Notebook: a minibinder for a bacterial pentapeptide repeat-containing protein

The target is a pentapeptide repeat-containing protein from Bacteria.

Target sequence: MAENYSHQDMRGKDLSGKDLRGVDASYCHFEGANLEGANLSSGMLYGAYLTGANLTRARLRYVNMTYGELAGANLTDADLTGSILTGANMEGTILTGAILTDMIGYQPPEAEA

Starting binder, the first template: QNLVELAVEALQEIMDEIQKNEVENPDFEEVGKEALELGKKRLLEEGKSYDSYTEEDVEELANMLALNADHIYKEYLKRKQ

In silico complex, binder last:
Amino acid sequence: MAENYSHQDMRGKDLSGKDLRGVDASYCHFEGANLEGANLSSGMLYGAYLTGANLTRARLRYVNMTYGELAGANLTDADLTGSILTGANMEGTILTGAILTDMIGYQPPEAEA
Amino acid sequence: QNLVELAVEALQEIMDEIQKNEVENPDFEEVGKEALELGKKRLLEEGKSYDSYTEEDVEELANMLALNADHIYKEYLKRKQ
């Protein structure tokens, strides 16, 4: 485990491109944060607050986001392979171009039939 | 079911047993590896293979499972108090 951001306030911070692999960010506040291109793979974002966060092109492979608040988050071109979104709030989340392979616990509301 | 679903289910089973038996300070890296191996075994029992998963996929999944085990254990300790 690389870093522990659990319960920390990272609102509005510029974390773009940052290597956060294996981070424990449970219940962390990322509202409005810039996580563009950040690598969060294998991380714990259980109950994290990501409302309006910029996650464009982020690597979110095998990340636990159970009960995460992602309303309005921008996941354009993000890699969500193998991630857990059970119980997450995905209202208004942008998933354009995202990789959703083996993602569990969420069915995108505007997924094409 | 895919490998992630099967491994996560296996992890919960292992953690339920740890809690039932009141195992202290489990080795979360080993628990994660055990859950992954059980997930692979169950995938094969469904007639599927995991050959499409790269070494990176397997490592990332094992690390996620270990961190999940740690999280589950900490939440269990909070409720125990």

Every structure and every outcome below is computed, not measured, so real binding may differ from what is predicted here.

Assuming the binder acquires p.Glu60Asn, the complex with the target is predicted to be less stable. The template stays as it is. Glu60 sits on the binder's third helix, where its side chain forms salt bridges with the target's Arg59 and Arg61 and its backbone hydrogen-bonds to the target's Ser42. Asn60 only rests against the target's Ser42 and Tyr62, and the binder's neighbouring Asp57 loses its hydrogen bond to that tyrosine. The likely reason is charge: asparagine is neutral and cannot pair with two arginines.

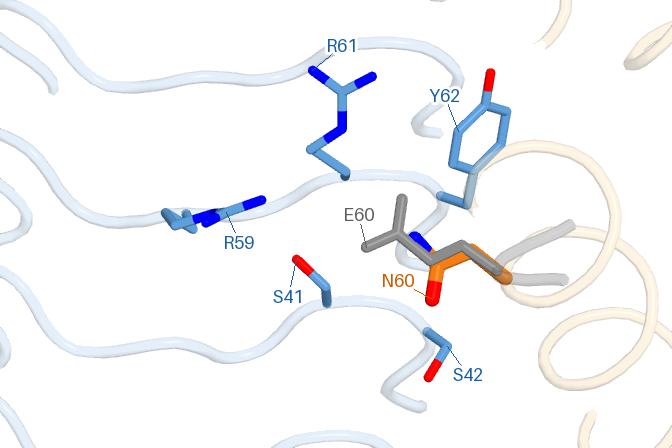
Close-up of p.Glu60Asn, with the old side chain in gray, the new one in orange and the target's Ser41, Ser42, Arg59, Arg61 and Tyr62 in blue. Only one of the repeated predictions is pictured each time, with dashes for its possible hydrogen bonds; the description keeps to bonds found in a majority of the models.

Once p.Leu67Lys is made, the modelled interaction with the target is strengthened. This change is carried forward, so the template now has Lys67. In the old template, Leu67 on the third helix lies against the target's Gly43 and Met44. The lysine side chain keeps the contact with Met44, adds one with the target's Gly22 and hydrogen-bonds to that glycine's backbone. A long side chain with a polar end probably suits this spot because it can use both the methionine and the exposed backbone.

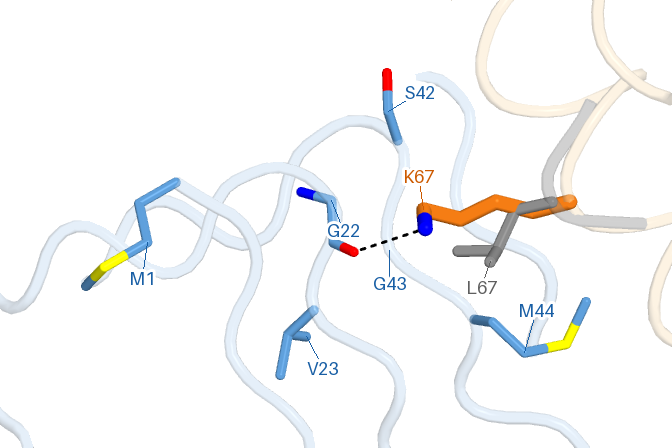
Close-up of p.Leu67Lys, with the target's Met1, Gly22, Val23, Ser42, Gly43 and Met44.

p.Tyr53Trp, within the binding region of the binder, is predicted to disfavor binding to the target strongly. The template is kept. Tyr53 lies in the loop before the third helix and hydrogen-bonds to the target's Asp102. Trp53 gives up that bond and leans on the target's Tyr62 instead, while Asp57 of the binder again loses its hydrogen bond to Tyr62. Extra aromatic surface apparently does not make up for the lost polar contact with an acidic residue.

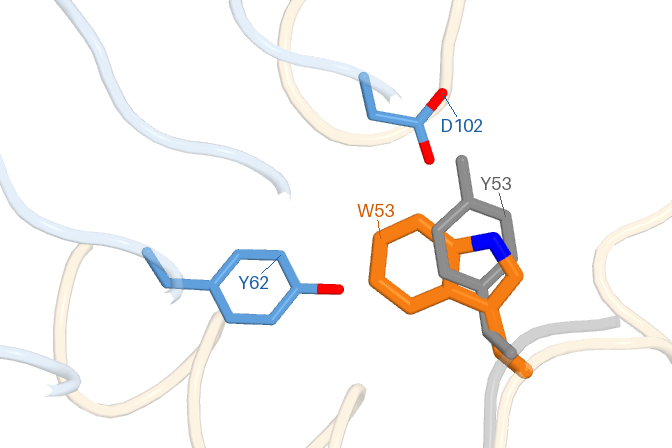
Close-up of p.Tyr53Trp, with the target's Tyr62 and Asp102.

Once p.Glu56Met is in the sequence, predicted affinity will be about unchanged. With no gain, the change is not carried forward. Glu56, on the third helix, forms a salt bridge with the target's Arg59; Met56 has no charge and makes only marginal contact with that arginine. The salt bridge therefore seems to contribute little in this model, perhaps because Glu60 of the binder offers negative charge nearby.

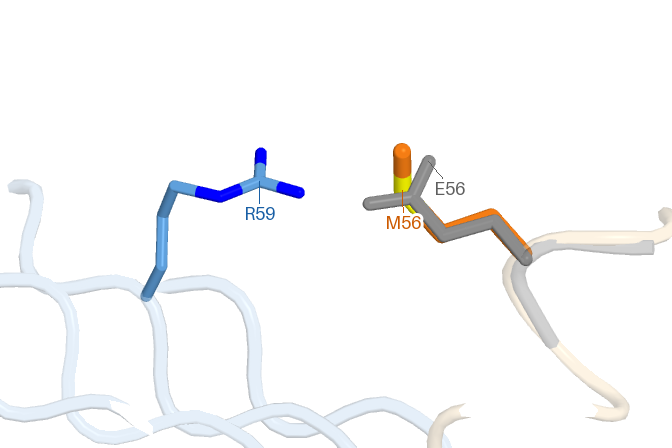
Close-up of p.Glu56Met, with the target's Arg59.

Entry for the p.Asp57Tyr and p.Glu60Asp variant of this binder. Verdict: a badly impaired binder, by prediction. The template stands. In it, Asp57 pairs with the target's Arg61 and hydrogen-bonds to Tyr62, while Glu60 also pairs with Arg61 and covers both residues. The model cannot place the double variant reliably, so its new contacts can't be read. Tyrosine at 57 removes a negative charge facing an arginine, which may matter, but the pair does not show which change does the harm.

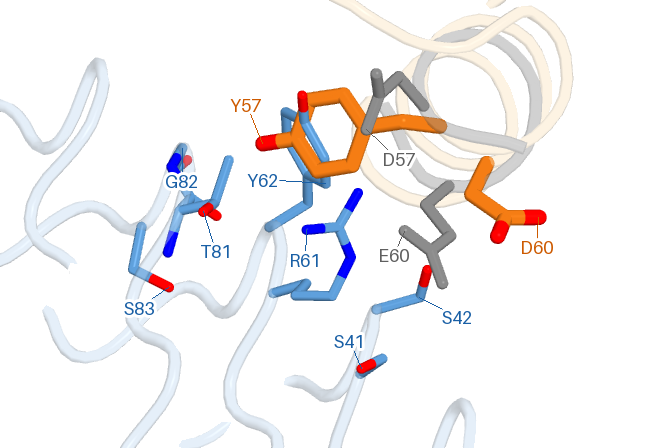
Close-up of p.Glu60Asp and p.Asp57Tyr, laid onto the earlier design's pose, with the target's Ser41, Ser42, Arg61, Tyr62, Thr81, Gly82 and Ser83.

Mutant: p.Tyr53Met and p.His71Val; classification: strongly affinity-reducing, as computed. The template does not change. Met53 loses the hydrogen bond to the target's Asp102 and only grazes Tyr62. At the far end of the third helix, Val71 still touches the target's Met44 and Tyr46, as His71 does, and the binder's Glu75 gains a hydrogen bond to Tyr46. Since methionine's side chain is nonpolar, the loss at 53 is the likelier cause, and p.Tyr53Trp alone also fares far worse; even so, the two changes are not separated here.

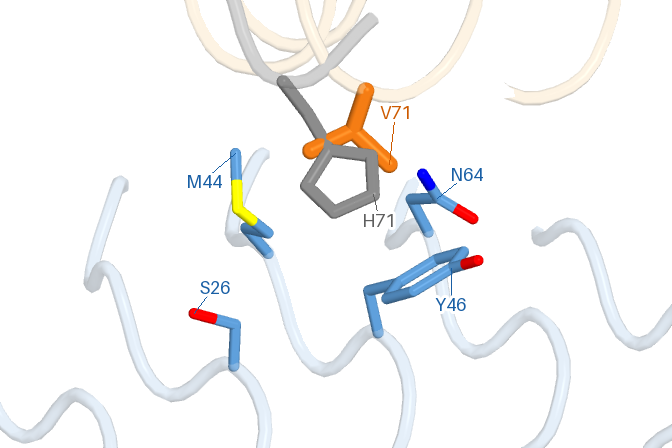
Close-up of p.His71Val, with the target's Ser26, Met44, Tyr46 and Asn64.

Assuming the binder acquires p.Asp57Phe and p.Lys67Ala, the complex with the target is expected to be far less stable. The template remains in place. Phenylalanine removes the charge that Asp57 offers the target's Arg61, and alanine is too short to repeat what Lys67 does at the target's Gly22 and Met44. Either loss could contribute. The predicted pose is too uncertain to show what replaces them, and the changes are not tested apart.

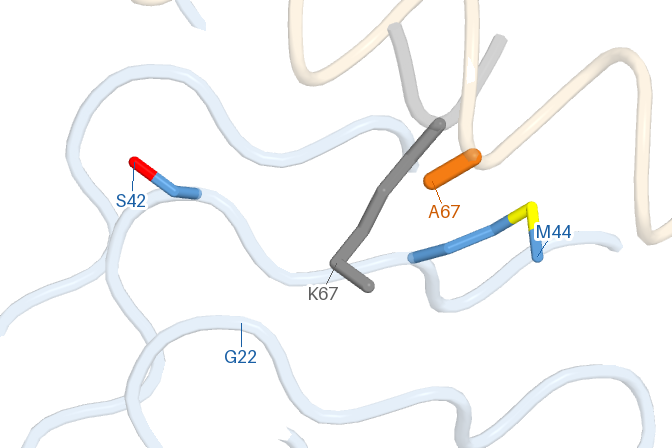
Close-up of p.Lys67Ala, with the target's Gly22, Ser42 and Met44.

Once p.Glu5Met and p.Leu61Lys are made, the predicted interaction with the target is severely undermined. Neither is carried forward. Glu5, on the first helix, touches the target's Ile104, and Leu61, on the third, lies against the target's Tyr62. Lysine would put a charge where a greasy side chain meets an aromatic ring, a plausible source of trouble. No dependable pose is available to confirm it, and the share due to Met5 is unknown.

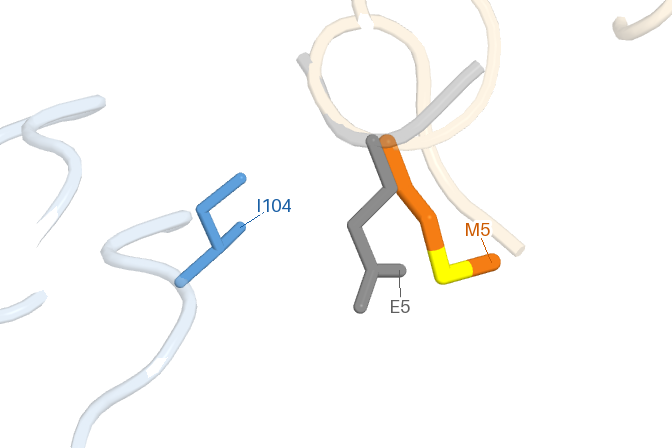
Close-up of p.Glu5Met, laid onto the earlier design's pose, with the target's Ile104.

p.Leu61Met and p.Met64Tyr, within the binding region of the binder, are predicted to disfavor binding to the target strongly. The template is retained. Leu61 and Met64 sit on the third helix, both against the target's Tyr62, with Met64 also reaching Ile84. Both replacements can still make nonpolar contact, so lost greasiness is not an obvious explanation. Tyrosine's bulk may fit poorly in place of Met64, but the variant's pose is unreliable and the contacts do not settle the matter.

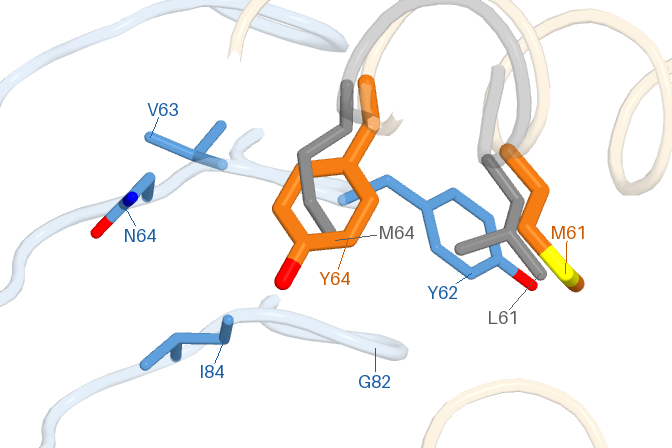
Close-up of p.Met64Tyr and p.Leu61Met, with the target's Tyr62, Val63, Asn64, Gly82 and Ile84.

Once p.Glu56Trp and p.His71Tyr are in the sequence, predicted affinity will be much lower. The template is unaltered. Trp56 keeps no lasting contact with the target, so the salt bridge to Arg59 is gone. Tyr71, by contrast, holds the target's Met44 and Tyr46, reaches Ser26 and gains a hydrogen bond to Tyr27. The local picture at 71 improves while the whole gets worse. Losing the salt bridge is not enough to explain this, since p.Glu56Met costs almost nothing; the contacts leave the result open.

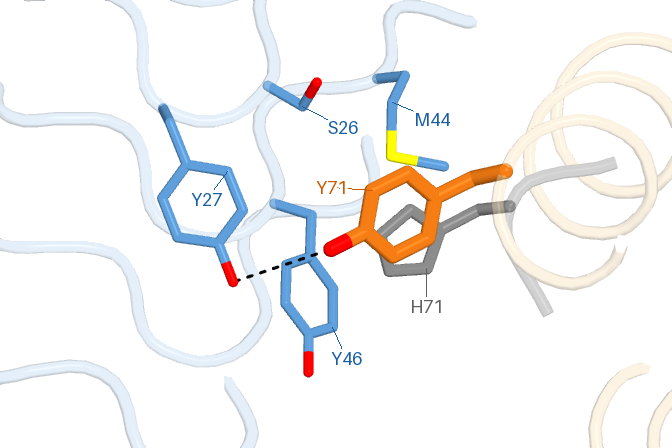
Close-up of p.His71Tyr, with the target's Ser26, Tyr27, Met44 and Tyr46.

Entry for the p.Val4Ala and p.Met64Val variant of this binder. Verdict: a badly impaired binder, again by prediction. The template carries on unchanged. Val4, on the first helix, covers the target's Tyr62 and Gly82, and Met64 covers Tyr62 and Ile84. Both new side chains are smaller, so the likely cost is nonpolar contact around Tyr62. The pose is not trustworthy enough to show how much each position loses.

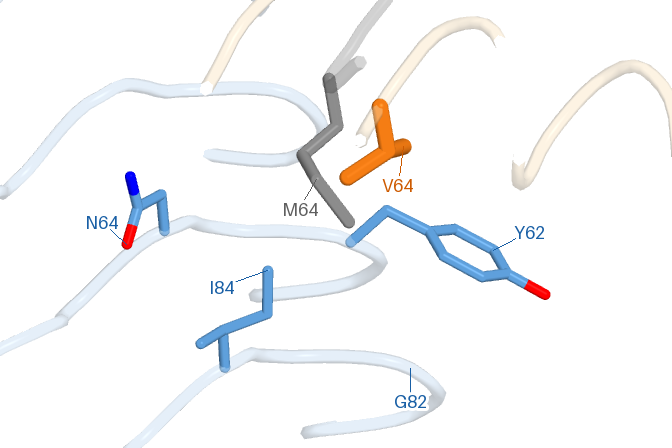
Close-up of p.Met64Val, with the target's Tyr62, Asn64, Gly82 and Ile84.

Mutant: p.Glu5Ala; classification: affinity-neutral, as modelled. The template keeps Glu5. That side chain rests on the target's Ile104, and Ala5 hardly reaches it. A charged group has no charge partner in an isoleucine, which may be why trimming it matters so little.

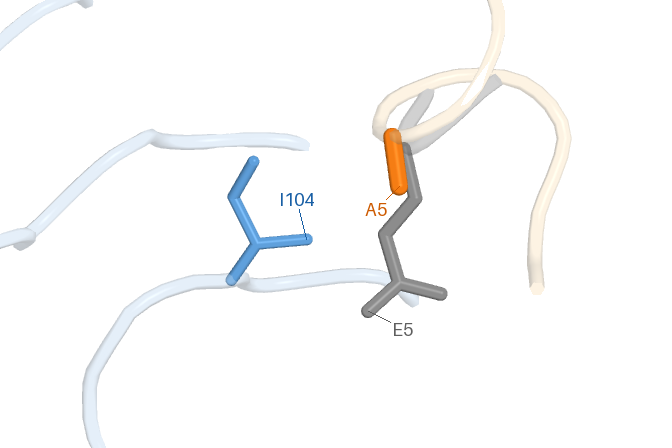
Close-up of p.Glu5Ala, with the target's Ile104.

Assuming the binder acquires p.Asp57Glu and p.Leu61Gly, the complex with the target is predicted to be far less stable. The template holds. Glu57 keeps the salt bridge with the target's Arg61 and the contact with Tyr62, but not the hydrogen bond to Tyr62. Gly61 has no side chain to lay against that tyrosine, and its contact nearly vanishes. That lost nonpolar surface is a reasonable suspect, though the longer acid at 57 cannot be cleared.

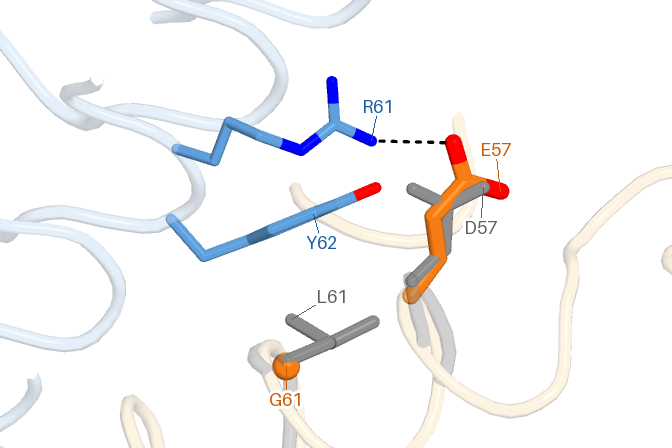
Close-up of p.Asp57Glu and p.Leu61Gly, with the target's Arg61 and Tyr62.

Once p.Val4Ile and p.Asp57Glu are made, the modelled interaction with the target is severely undermined. The template is not replaced. Ile4 keeps Val4's contacts with the target's Tyr62 and Gly82 and adds Asp102 and Ile104. Glu57 retains its salt bridge with Arg61 and again lacks the hydrogen bond to Tyr62. More contact at position 4 thus accompanies a much worse result, and the listed contacts do not explain its size.

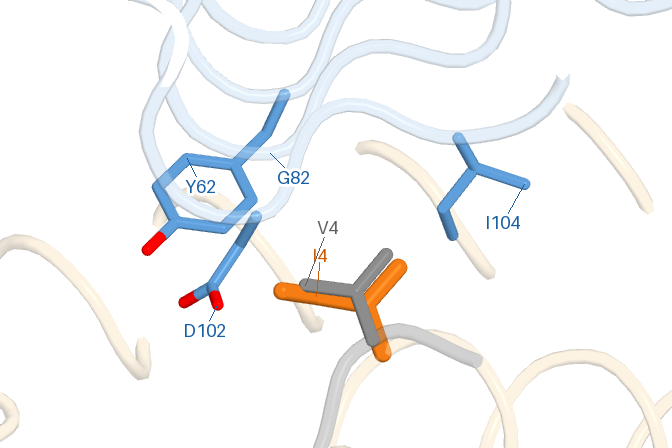
Close-up of p.Val4Ile, with the target's Tyr62, Gly82, Asp102 and Ile104.

p.Val8Glu and p.Glu60Tyr, within the binding region of the binder, have a roughly neutral predicted influence on binding to the target. The template stays. Glu8, on the first helix, rests on the target's Ile84, which Val8 scarcely meets. Tyr60 loses the salt bridge with Arg61 but spreads over the target's Arg21, Ser41, Ser42 and Tyr62. Elsewhere, the binder's Glu56 and Asp57 lose their polar bonds to Arg59 and Tyr62. Broad aromatic contact from Tyr60 may offset the missing charge, something the smaller Asn60 could not do.

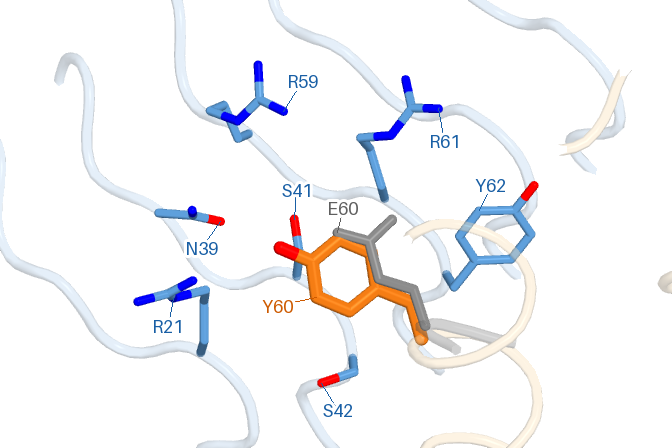
Close-up of p.Glu60Tyr, with the target's Arg21, Asn39, Ser41, Ser42, Arg59, Arg61 and Tyr62.

Once p.Asn2His and p.Lys67Gln are in the sequence, predicted affinity will be much lower. The template is kept. Asn2, in the loop at the binder's start, hydrogen-bonds to the target's Asp102; His2 barely meets it, although the binder's Gln1 takes up a backbone hydrogen bond there. Gln67 still hydrogen-bonds to the backbone of the target's Gly22, and to that of Ser42 as well. The weakened contact at position 2 may contribute, but the pair leaves the cause unresolved.

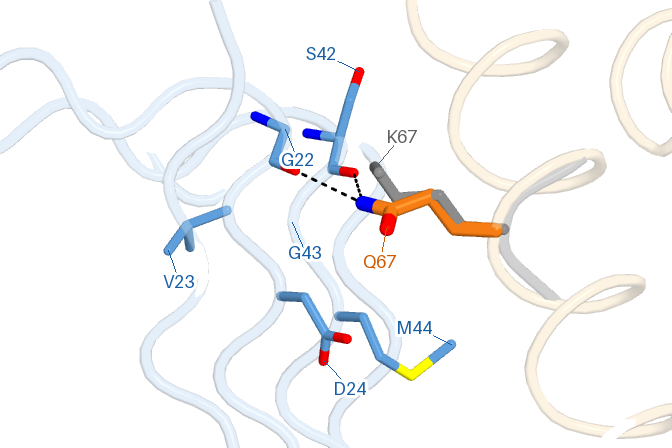
Close-up of p.Lys67Gln, with the target's Gly22, Val23, Asp24, Ser42, Gly43 and Met44.

Entry for the p.His71Phe and p.Ile72Glu variant of this binder. Verdict: an improved binder, by prediction. Both changes enter the template. Phe71 keeps His71's contacts with the target's Met44 and Tyr46 and extends them to Ser26 and Tyr27. Glu72 has no lasting contact with the target, as was true of Ile72. The larger aromatic surface at 71 is the likelier source of the gain, though the changes were not tried separately.

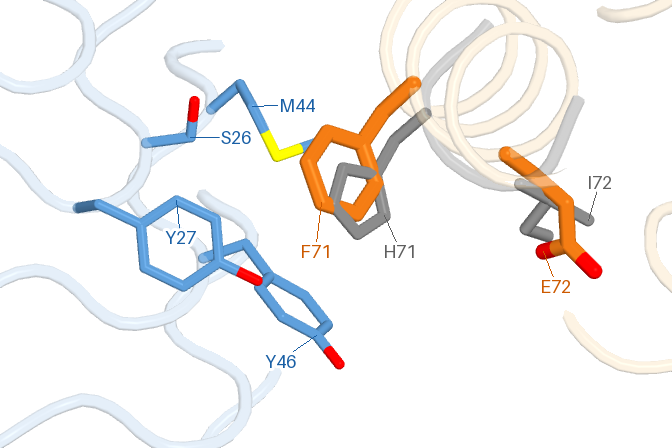
Close-up of p.His71Phe and p.Ile72Glu, with the target's Ser26, Tyr27, Met44 and Tyr46.

The overall best is therefore the template carrying p.Leu67Lys, p.His71Phe and p.Ile72Glu, predicted to bind better than the starting design.

Final binder sequence: QNLVELAVEALQEIMDEIQKNEVENPDFEEVGKEALELGKKRLLEEGKSYDSYTEEDVEELANMLAKNADFEYKEYLKRKQ

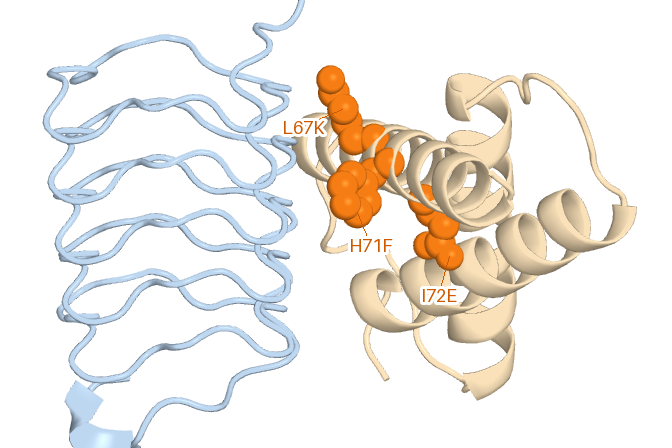
The whole final complex, with the target in pale blue, the binder in pale orange and the side chains that differ from the start as orange spheres.

What the predictions favor is a third helix that meets the target with several kinds of side chain. Around the target's Tyr62, they favor nonpolar residues: Leu61 and Met64, joined by Val4 from the first helix. Every variant at these three positions fares far worse, but always alongside another change, so the individual costs are unknown. Near the target's Arg59 and Arg61, Asp57 and Glu60 supply negative charge. Every change at 57 does badly, though never alone; at 60, asparagine is worse, while tyrosine is tolerated alongside p.Val8Glu.

At 53, the predictions favor a tyrosine that can hydrogen-bond to the target's Asp102; tryptophan there is the clearest single change to avoid. At 67, lysine beats leucine by reaching the backbone of Gly22. At 71, a broad aromatic residue looks useful beside Met44 and Tyr46, with phenylalanine the best supported, although tyrosine fails in company with p.Glu56Trp. Positions 5 and 56 look more forgiving, since one substitution at each, tried alone, changes little. Finally, added contacts are not a safe guide by themselves: Ile4 and Tyr71 both gain them in candidates predicted to be much worse.